The target was a phosphopantetheine-binding protein from Actinomycetes, or possibly one domain of it, with this sequence: MDGLPLTSSGKLDRNALPAPEQSTTATGRGPRDHTEEVLCRLFAELLGVDEVGIDVDFFEHGGHSLLATRLIGRIRKELKVDVKVTMVFRSPTVAQLAAQIEKLSTSSRPQLRPMNV

The starting binder was an antibody Fv, with these heavy and light variable domains: VH: DVQLQESGPSLVKPSQTLSLTCSVTGDSISLGQWSWIRKFPGNRLEYMGYVIVGDNTFYNPSLKSRISITRDTSKNQYYLDLNSVTTEDTATYYCANRNTGYWGQGTLVTVSA VL: DIVLTQSPATLSVTPGNSVSLSCRASQSIDMLLHWYQQKSHESPRLLIKFADELASGIPSRFSGSGSGTDFTLSINSVETEDFGMYFCQQLFGEPSTFGGGTKLEIK

Predicted structure:
Amino acid sequence: MDGLPLTSSGKLDRNALPAPEQSTTATGRGPRDHTEEVLCRLFAELLGVDEVGIDVDFFEHGGHSLLATRLIGRIRKELKVDVKVTMVFRSPTVAQLAAQIEKLSTSSRPQLRPMNV
Amino acid sequence: DVQLQESGPSLVKPSQTLSLTCSVTGDSISLGQWSWIRKFPGNRLEYMGYVIVGDNTFYNPSLKSRISITRDTSKNQYYLDLNSVTTEDTATYYCANRNTGYWGQGTLVTVSA
Amino acid sequence: DIVLTQSPATLSVTPGNSVSLSCRASQSIDMLLHWYQQKSHESPRLLIKFADELASGIPSRFSGSGSGTDFTLSINSVETEDFGMYFCQQLFGEPSTFGGGTKLEIK
Repeated sequence: MDGLPLTSSGKLDRNALPAPEQSTTATGRGPRDHTEEVLCRLFAELLGVDEVGIDVDFFEHGGHSLLATRLIGRIRKELKVDVKVTMVFRSPTVAQLAAQIEKLSTSSRPQLRPMNV
Repeated sequence: DVQLQESGPSLVKPSQTLSLTCSVTGDSISLGQWSWIRKFPGNRLEYMGYVIVGDNTFYNPSLKSRISITRDTSKNQYYLDLNSVTTEDTATYYCANRNTGYWGQGTLVTVSA
Repeated sequence: DIVLTQSPATLSVTPGNSVSLSCRASQSIDMLLHWYQQKSHESPRLLIKFADELASGIPSRFSGSGSGTDFTLSINSVETEDFGMYFCQQLFGEPSTFGGGTKLEIK
């Protein structure tokens, strides 16, 4: 059982997230770009599952510090981005981690002009 | 709100197995990293190990031949078994969630002949 | 195992003053370090996650900094309820390890 509580007033949520269907096909969003596609594959490989959606939390599905260290090594090799292991702990879903990778790229670029509001 | 509570004997004889239960409320143990940690006299803390989804475990190598961490998701409980204890295993034992950093209150276990 | 060395072992402070506690790792651990407070006969309470992130419900007078091998917990304007033991924990290596602690006591 994935830890979702009973809904209010005694509703039993026994099938809201079927174990095999908590994957990408029934309830999760699929990858939206190349970065997310790579991260989904790496999550699935390191967690030992067939597929993951972009909202699956690495650590709630059995990730730990050693696997996170392997993940950042693979990200550096395959995506050519220097990601700190702490970023995985703070942004543990594919969607969150991909967004942080984008922010890293964007923050290293010169600002074109200031926003004045 | 997640709470963890240790239970079990406070006194164990040498060579016996120390067995403790962690009862978890406010969240399911089906996911996450569910740990045992102990604090020796003199305030030294030792991370003993944890259990995750699929009943996979990670143990401190110093304990690997003696430790077993298991869980029962239907009772929302997980367990510590430490075999062949000696007086050096006297400590306060805590259950904790590794992901959130929440700890139980701890239970003192004395190993004495 | 990664060794965490905390200093000082004991720190005496008058309430209202500020203090800094040190945790040094035997190798780089990135920012994978937690700080805990433990008062007599209580469980540890998580103060700082990942070197610098304040844990939920913790007063803002607590802050953390550092990366790599040198880490600092700062308490701005110590209050009487802050006295007790402080431990660091690294999550980079397996097994996770803890520092020996710093006792914060009233001067």

The site had two neighbouring patches. The heavy chain faced the stretch from Asp57 to Ser65, while the light chain faced Lys84 and the helical residues Val85, Thr86, Phe89 and Arg90. Binder residues carry the prefix H: or L:, target residues carry none, and numbering runs sequentially along each chain. All structures and effects were computed, by predicting each complex and assessing its interface, and none was measured.

At the outset, H:Leu31, H:Ile52 and H:Val53 lay against the Glu60 to Gly62 segment, and H:Gly32 and H:Gln33 hydrogen-bonded to the target's backbone. L:Leu32, L:Phe50 and L:Phe92 covered the other patch, where L:Asp30 and L:Met31 bonded to Thr86, and L:Asp52 and L:Glu53 formed salt bridges with Arg90. Each variant was built on the best design so far, the incumbent, and compared with it.

The first variant changed H:serine 30 to valine and L:phenylalanine 92 to tyrosine. The pair was predicted to be harmless but no help, and the starting design stayed. Neither residue at H:30, in CDR-H1, had a steady hold on the target. In CDR-L3, the phenylalanine had rested on Val85, whereas the more polar tyrosine only grazed Val85 and Ser65 as the binder shifted.

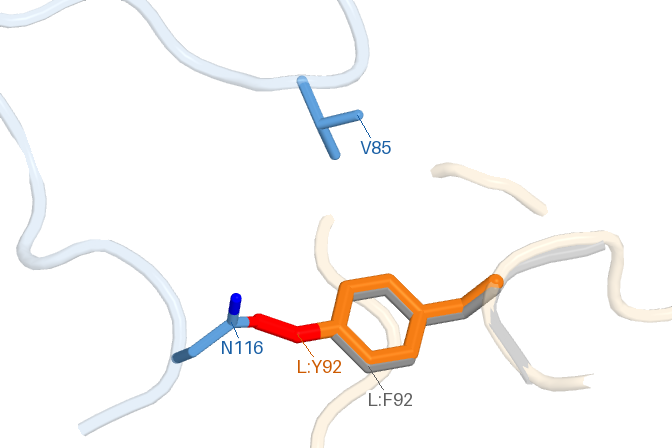
L:phenylalanine 92 to tyrosine near Val85 and Asn116, with the old binder overlaid on the new pose, the old side chain gray, the new one orange and target residues blue. Dashes in these pictures mark polar contacts in a single prediction; a bond that most other predictions lack is treated as absent in the text.

Changing L:phenylalanine 92 to serine lowered predicted affinity. The serine lost Val85 and merely brushed Ser65, and the binder moved, although H:Asn99 gained a hydrogen bond to the Phe59 backbone. The position probably needed enough hydrophobic bulk to reach Val85.

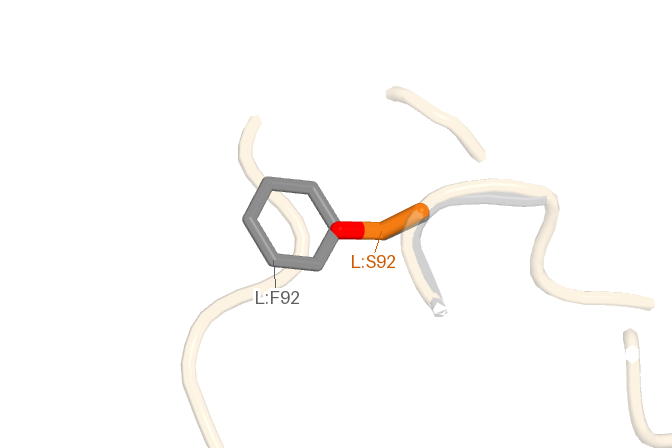
L:phenylalanine 92 to serine, with no target residue near enough to be drawn.

With H:asparagine 99 to lysine, predicted affinity rose, and this variant became the incumbent. The asparagine, in CDR-H3, had hardly reached Phe59. The longer, positively charged lysine formed a salt bridge with Asp57, suggesting that this acidic side of the site welcomed a basic partner.

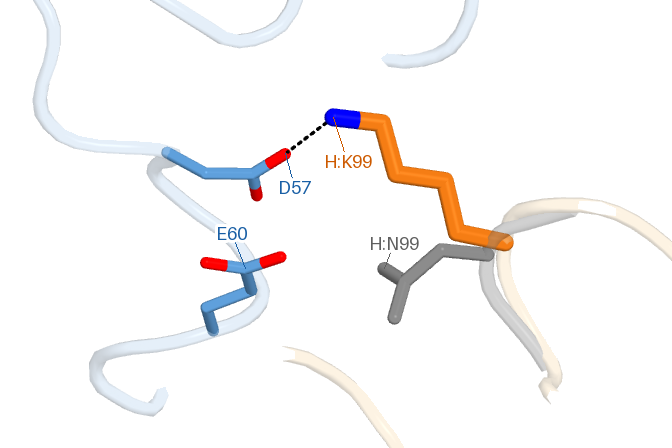
H:asparagine 99 to lysine, shown with Asp57 and Glu60.

The predicted effect of L:aspartate 30 to glutamine was negative. The aspartate, in CDR-L1, had touched Val85 and hydrogen-bonded to Thr86. Glutamine kept the Thr86 bond, lay along Lys84 and bonded to the backbone of Val85 and Thr86. Meanwhile, Ser65 lost its bond to the L:Phe92 backbone and gained one to L:Glu94. The added contacts did not explain the result, but removing a negative charge near Lys84 may have mattered.

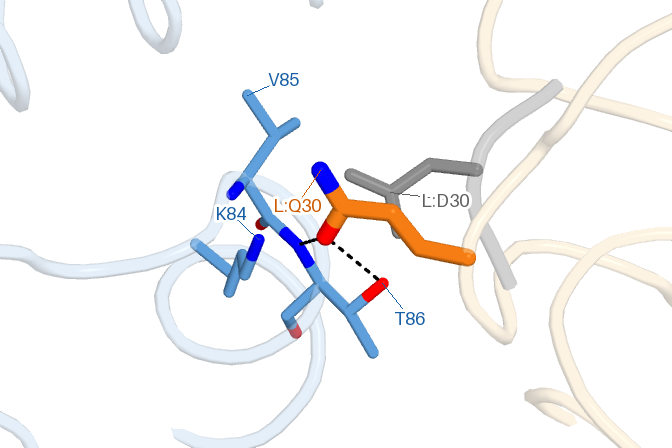
L:aspartate 30 to glutamine, shown with Lys84, Val85 and Thr86.

Next came H:valine 53 to proline together with L:phenylalanine 50 to leucine. This variant was expected to be a stronger binder and took over as incumbent. Proline, in CDR-H2, sat against His61 as valine had. Leucine, in CDR-L2, gave up the ring's contact with Thr86 but kept Phe89, Arg90 and the backbone hydrogen bond to Arg90.

Elsewhere, H:Gly32 regained its backbone bond with Glu60, H:Arg98 settled against Phe59, and H:Lys99 left Asp57 to lie against Glu60. The benefit may have come from this reseating of the heavy chain, and neither mutation could be credited alone.

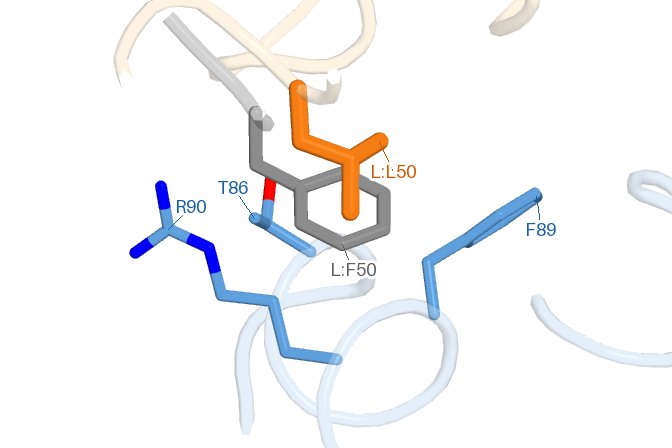
L:phenylalanine 50 to leucine, shown with Thr86, Phe89 and Arg90.

Predicted affinity was about level after L:aspartate 30 to glutamate and L:leucine 50 to tyrosine, so the incumbent remained. The aspartate had by then been touching only Val85. Glutamate also reached Lys84 and hydrogen-bonded to Thr86 and to the backbone of Val85 and Thr86. Tyrosine reproduced the leucine's contacts with Phe89 and Arg90. Either both mutations mattered little or their effects cancelled.

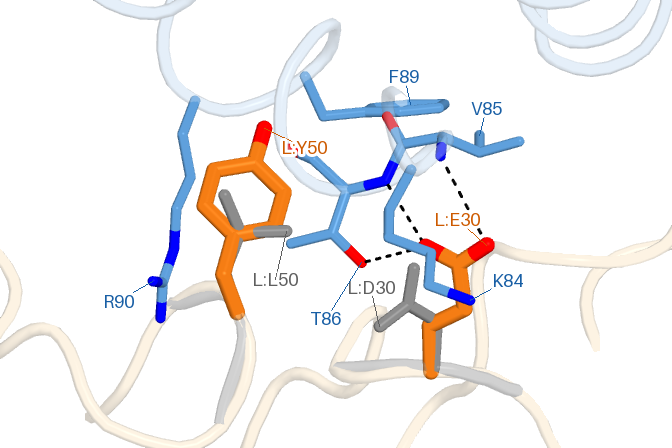
L:aspartate 30 to glutamate and L:leucine 50 to tyrosine, shown with Lys84, Val85, Thr86, Phe89 and Arg90.

Combining H:glycine 32 to alanine with L:aspartate 52 to glutamate was predicted to be very harmful. Alanine still bonded to Glu60 through its backbone, but the longer acid in CDR-L2 lost the salt bridge to Arg90. The binder shifted, and H:Leu31, H:Pro53 and H:Ile52 came away from His61 and Gly62, despite new heavy-chain contacts with Phe59 and Glu60. Either small addition could have upset a close fit.

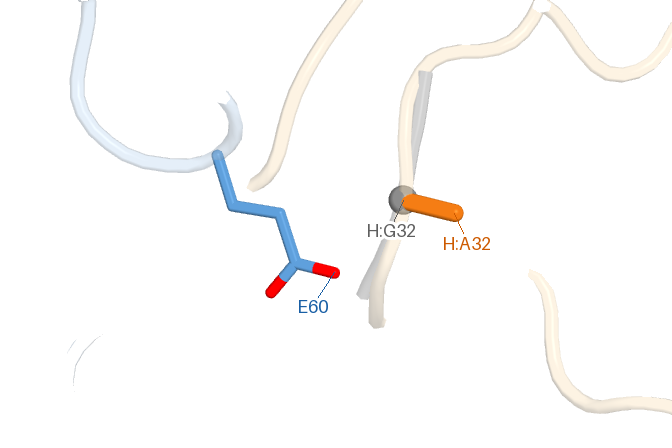
H:glycine 32 to alanine, shown with Glu60.

Predicted affinity fell sharply with H:glycine 32 to asparagine and L:leucine 50 to arginine. Asparagine retained the backbone pairing with Glu60 and also leaned on that residue. Arginine still lay against Phe89 and Arg90 but lost the backbone bond to Arg90. H:Arg98 left Phe59 and L:Phe92 released Ser65, while gains included a salt bridge from H:Lys99 to Glu60. Repulsion from Arg90 was one plausible cause, and the loss of glycine's backbone freedom was another.

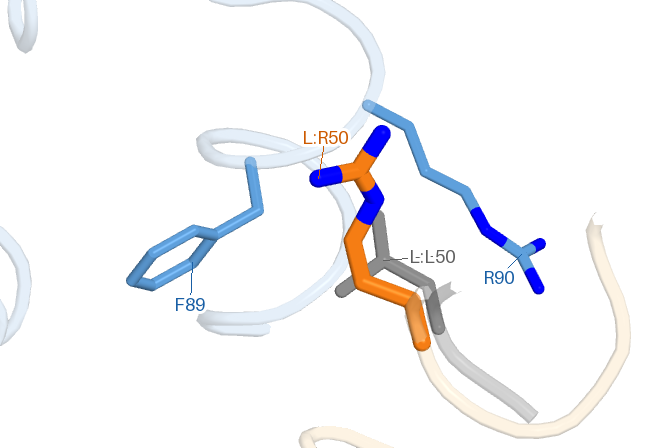
L:leucine 50 to arginine, shown with Phe89 and Arg90.

Mutating L:methionine 31 to glutamine left predicted affinity essentially unchanged, and methionine was kept. Both residues rested against Thr86 and bonded to it through their backbone. That bond needs no particular side chain, which probably explained why a polar residue of similar length was tolerated.

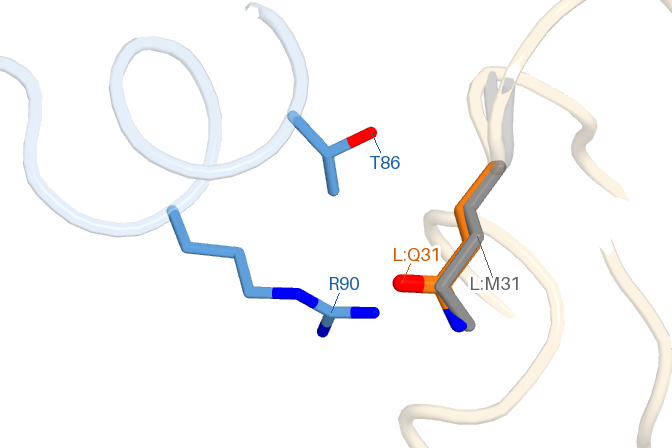
L:methionine 31 to glutamine, shown with Thr86 and Arg90.

The variant with H:isoleucine 52 to phenylalanine and L:leucine 32 to phenylalanine was expected to be a much weaker binder. The isoleucine had lain against Gly62, and the leucine among Val85, Thr86 and Phe89. With both rings present, the binder could not be placed reliably, so no new contacts could be read. Crowding at either position was a reasonable guess.

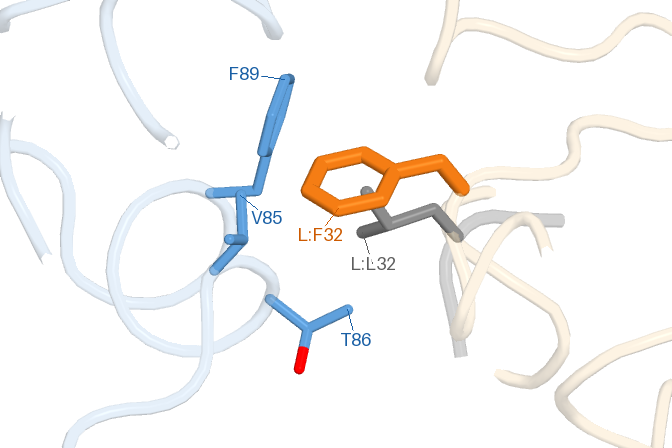
L:leucine 32 to phenylalanine, shown with Val85, Thr86 and Phe89.

For H:lysine 99 to arginine with L:glutamate 53 to aspartate, predicted affinity was lower. Where lysine had simply touched Glu60, arginine formed salt bridges with Asp57 and Glu60 and lay against Phe59. However, H:Arg98 lost Phe59, the shortened acid in CDR-L2 lost its faint contact with Arg90, and the binder moved. The new salt bridges may have come at the expense of the existing fit, though the two mutations were not separated.

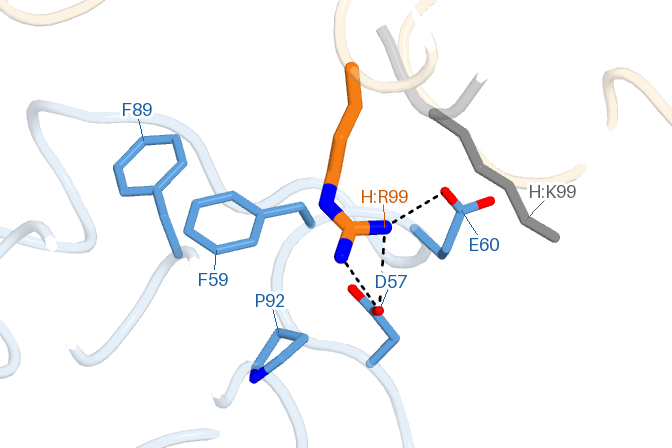
H:lysine 99 to arginine, shown with Asp57, Phe59, Glu60, Phe89 and Pro92.

L:aspartate 30 to proline, paired with L:glutamate 94 to phenylalanine, had a strongly negative predicted effect. Proline kept only a glancing contact with Val85, and the phenylalanine in CDR-L3 lost the glutamate's hydrogen bond to Ser65 without finding another partner. As the binder shifted, the heavy chain lost contacts along Glu60, His61 and Gly62, so the disturbance reached both patches.

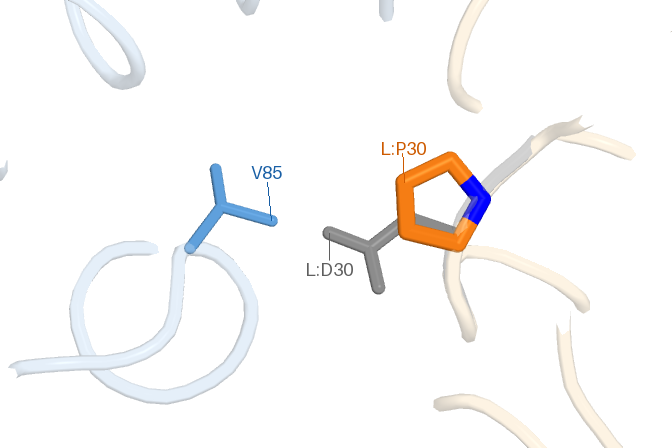
L:aspartate 30 to proline, shown with Val85.

Changing both L:aspartate 30 to glycine and L:aspartate 52 to glycine made predicted affinity far lower. This removed the side chains that had met Val85 and Arg90, and no dependable binding arrangement emerged. Lost negative charge and looser loops could both have contributed.

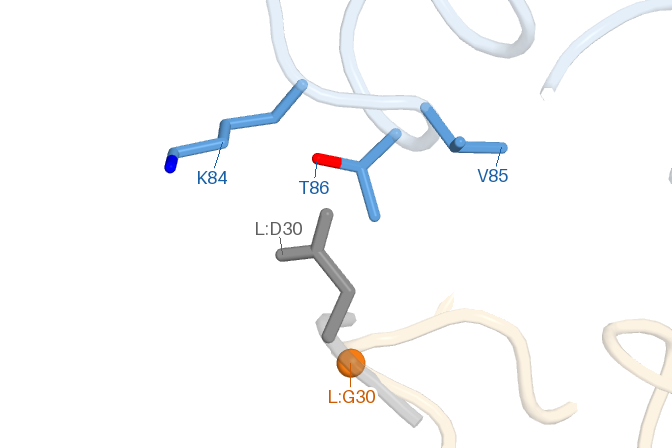
L:aspartate 30 to glycine, shown with Lys84, Val85 and Thr86.

On its own, L:leucine 32 to asparagine was predicted to be very harmful. Leucine, in CDR-L1, had spanned Val85, Thr86 and Phe89. Asparagine hydrogen-bonded to Thr86 and still touched Phe89, but lost Val85, as did L:Asp30, and the contacts around Ser65 rearranged. A polar amide apparently could not replace hydrophobic packing here.

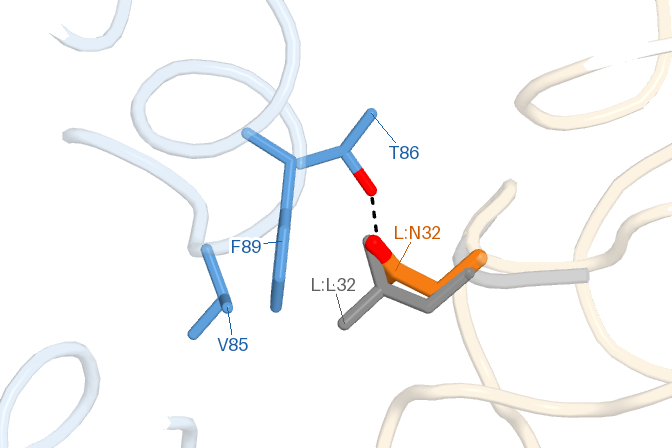
L:leucine 32 to asparagine, shown with Val85, Thr86 and Phe89.

With L:aspartate 30 to lysine, predicted affinity fell steeply. The aspartate had rested on Val85, whereas the lysine variant gave no trustworthy placement on the target. Reversing the charge near Lys84 was probably repulsive, in keeping with the milder predicted loss for neutral glutamine.

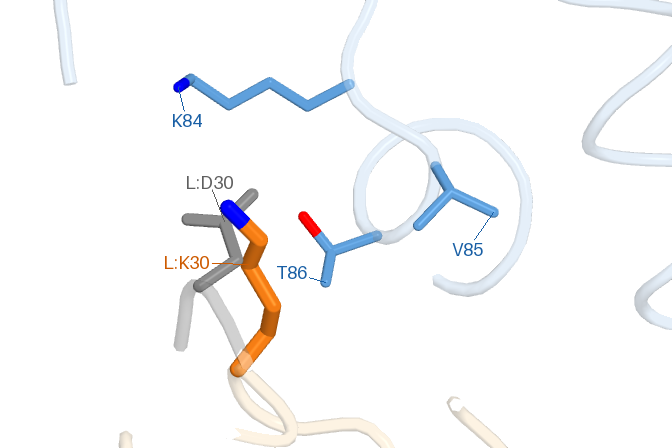
L:aspartate 30 to lysine, shown with Lys84, Val85 and Thr86.

Together, L:aspartate 30 to glutamate and L:phenylalanine 92 to leucine were predicted to be helpful, giving a new incumbent. Glutamate again extended to Lys84 and hydrogen-bonded to Val85 and Thr86, offering glutamine's reach while keeping the negative charge. Leucine preserved the phenylalanine's contact with Val85 and backbone bond to Ser65, while L:Met31 stopped resting on Thr86. Since glutamate had brought no net gain in its earlier pairing, the credit belonged to the combination.

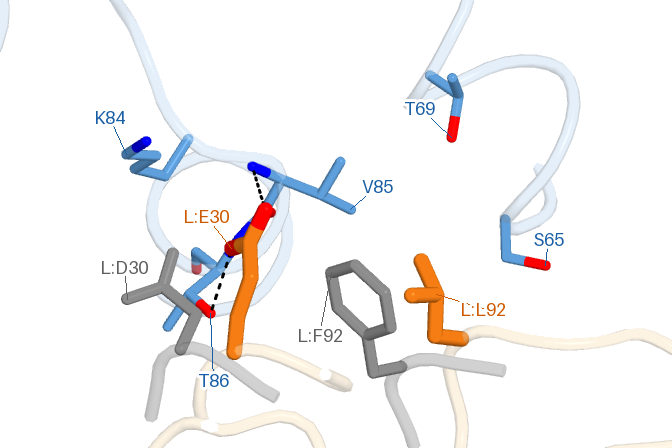
L:aspartate 30 to glutamate and L:phenylalanine 92 to leucine, shown with Ser65, Thr69, Lys84, Val85 and Thr86.

Mutating H:lysine 99 to phenylalanine gave what was expected to be a weaker binder. The ring traded Glu60 for Phe59 and Phe89, and H:Gln33 gained bonds to the target's backbone, but L:Leu92 lost Val85. Aromatic packing seemingly did not make up for that loss and for the missing positive charge near Asp57 and Glu60.

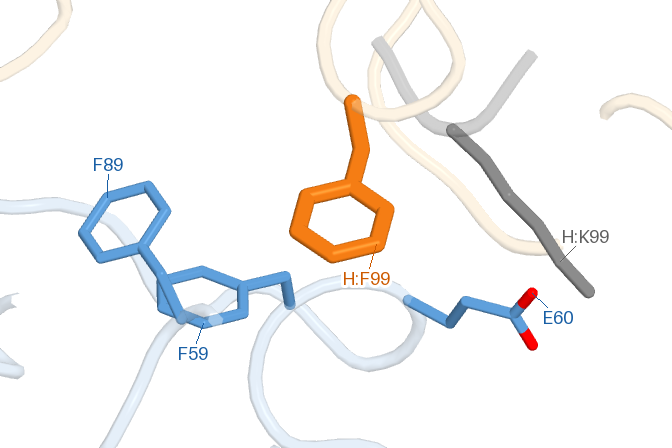
H:lysine 99 to phenylalanine, shown with Phe59, Glu60 and Phe89.

The best design overall therefore carried H:Pro53, H:Lys99, L:Glu30, L:Leu50 and L:Leu92. Its interface was modelled with confidence, and its predicted affinity was far higher than at the start. Its sequences were: VH: DVQLQESGPSLVKPSQTLSLTCSVTGDSISLGQWSWIRKFPGNRLEYMGYVIPGDNTFYNPSLKSRISITRDTSKNQYYLDLNSVTTEDTATYYCANRKTGYWGQGTLVTVSA VL: DIVLTQSPATLSVTPGNSVSLSCRASQSIEMLLHWYQQKSHESPRLLIKLADELASGIPSRFSGSGSGTDFTLSINSVETEDFGMYFCQQLLGEPSTFGGGTKLEIK

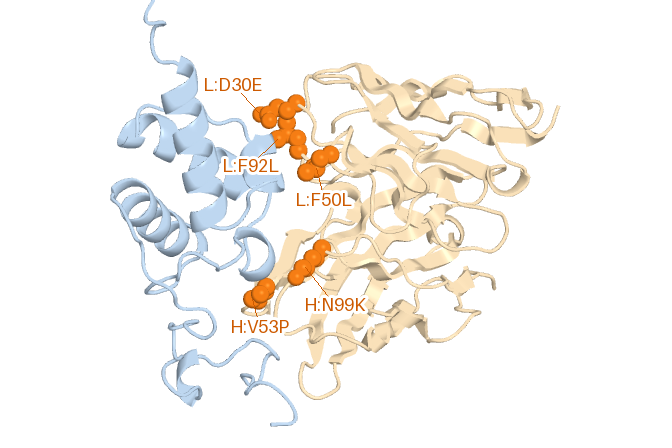
The whole final complex, with the target pale blue, the binder pale orange and the side chains that differ from the start as orange spheres.

For this target, the predictions favored a hydrophobic centre with matched charges on either side. Leucines at L:32, L:50 and L:92 covered Val85, Thr86 and Phe89. Acids suited the basic edge, with glutamate or aspartate at L:30 near Lys84 and aspartate at L:52 against Arg90, while L:31 accepted methionine or glutamine. On the acidic side, the preferred arrangement had H:Arg98 and H:Lys99 by Glu60, glycine at H:32 pairing with its backbone, and H:Leu31, H:Ile52 and H:Pro53 against His61 and Gly62.

The predictions argued most directly against small polar residues at L:32 and L:92, glutamine or lysine at L:30, and phenylalanine at H:99. On paired evidence only, they also discouraged enlarging H:Gly32, H:Ile52 or L:Leu32, altering L:Asp52, and placing arginine at L:50. Extra hydrogen bonds and salt bridges did not by themselves raise predicted affinity, and the favored designs kept both patches seated together.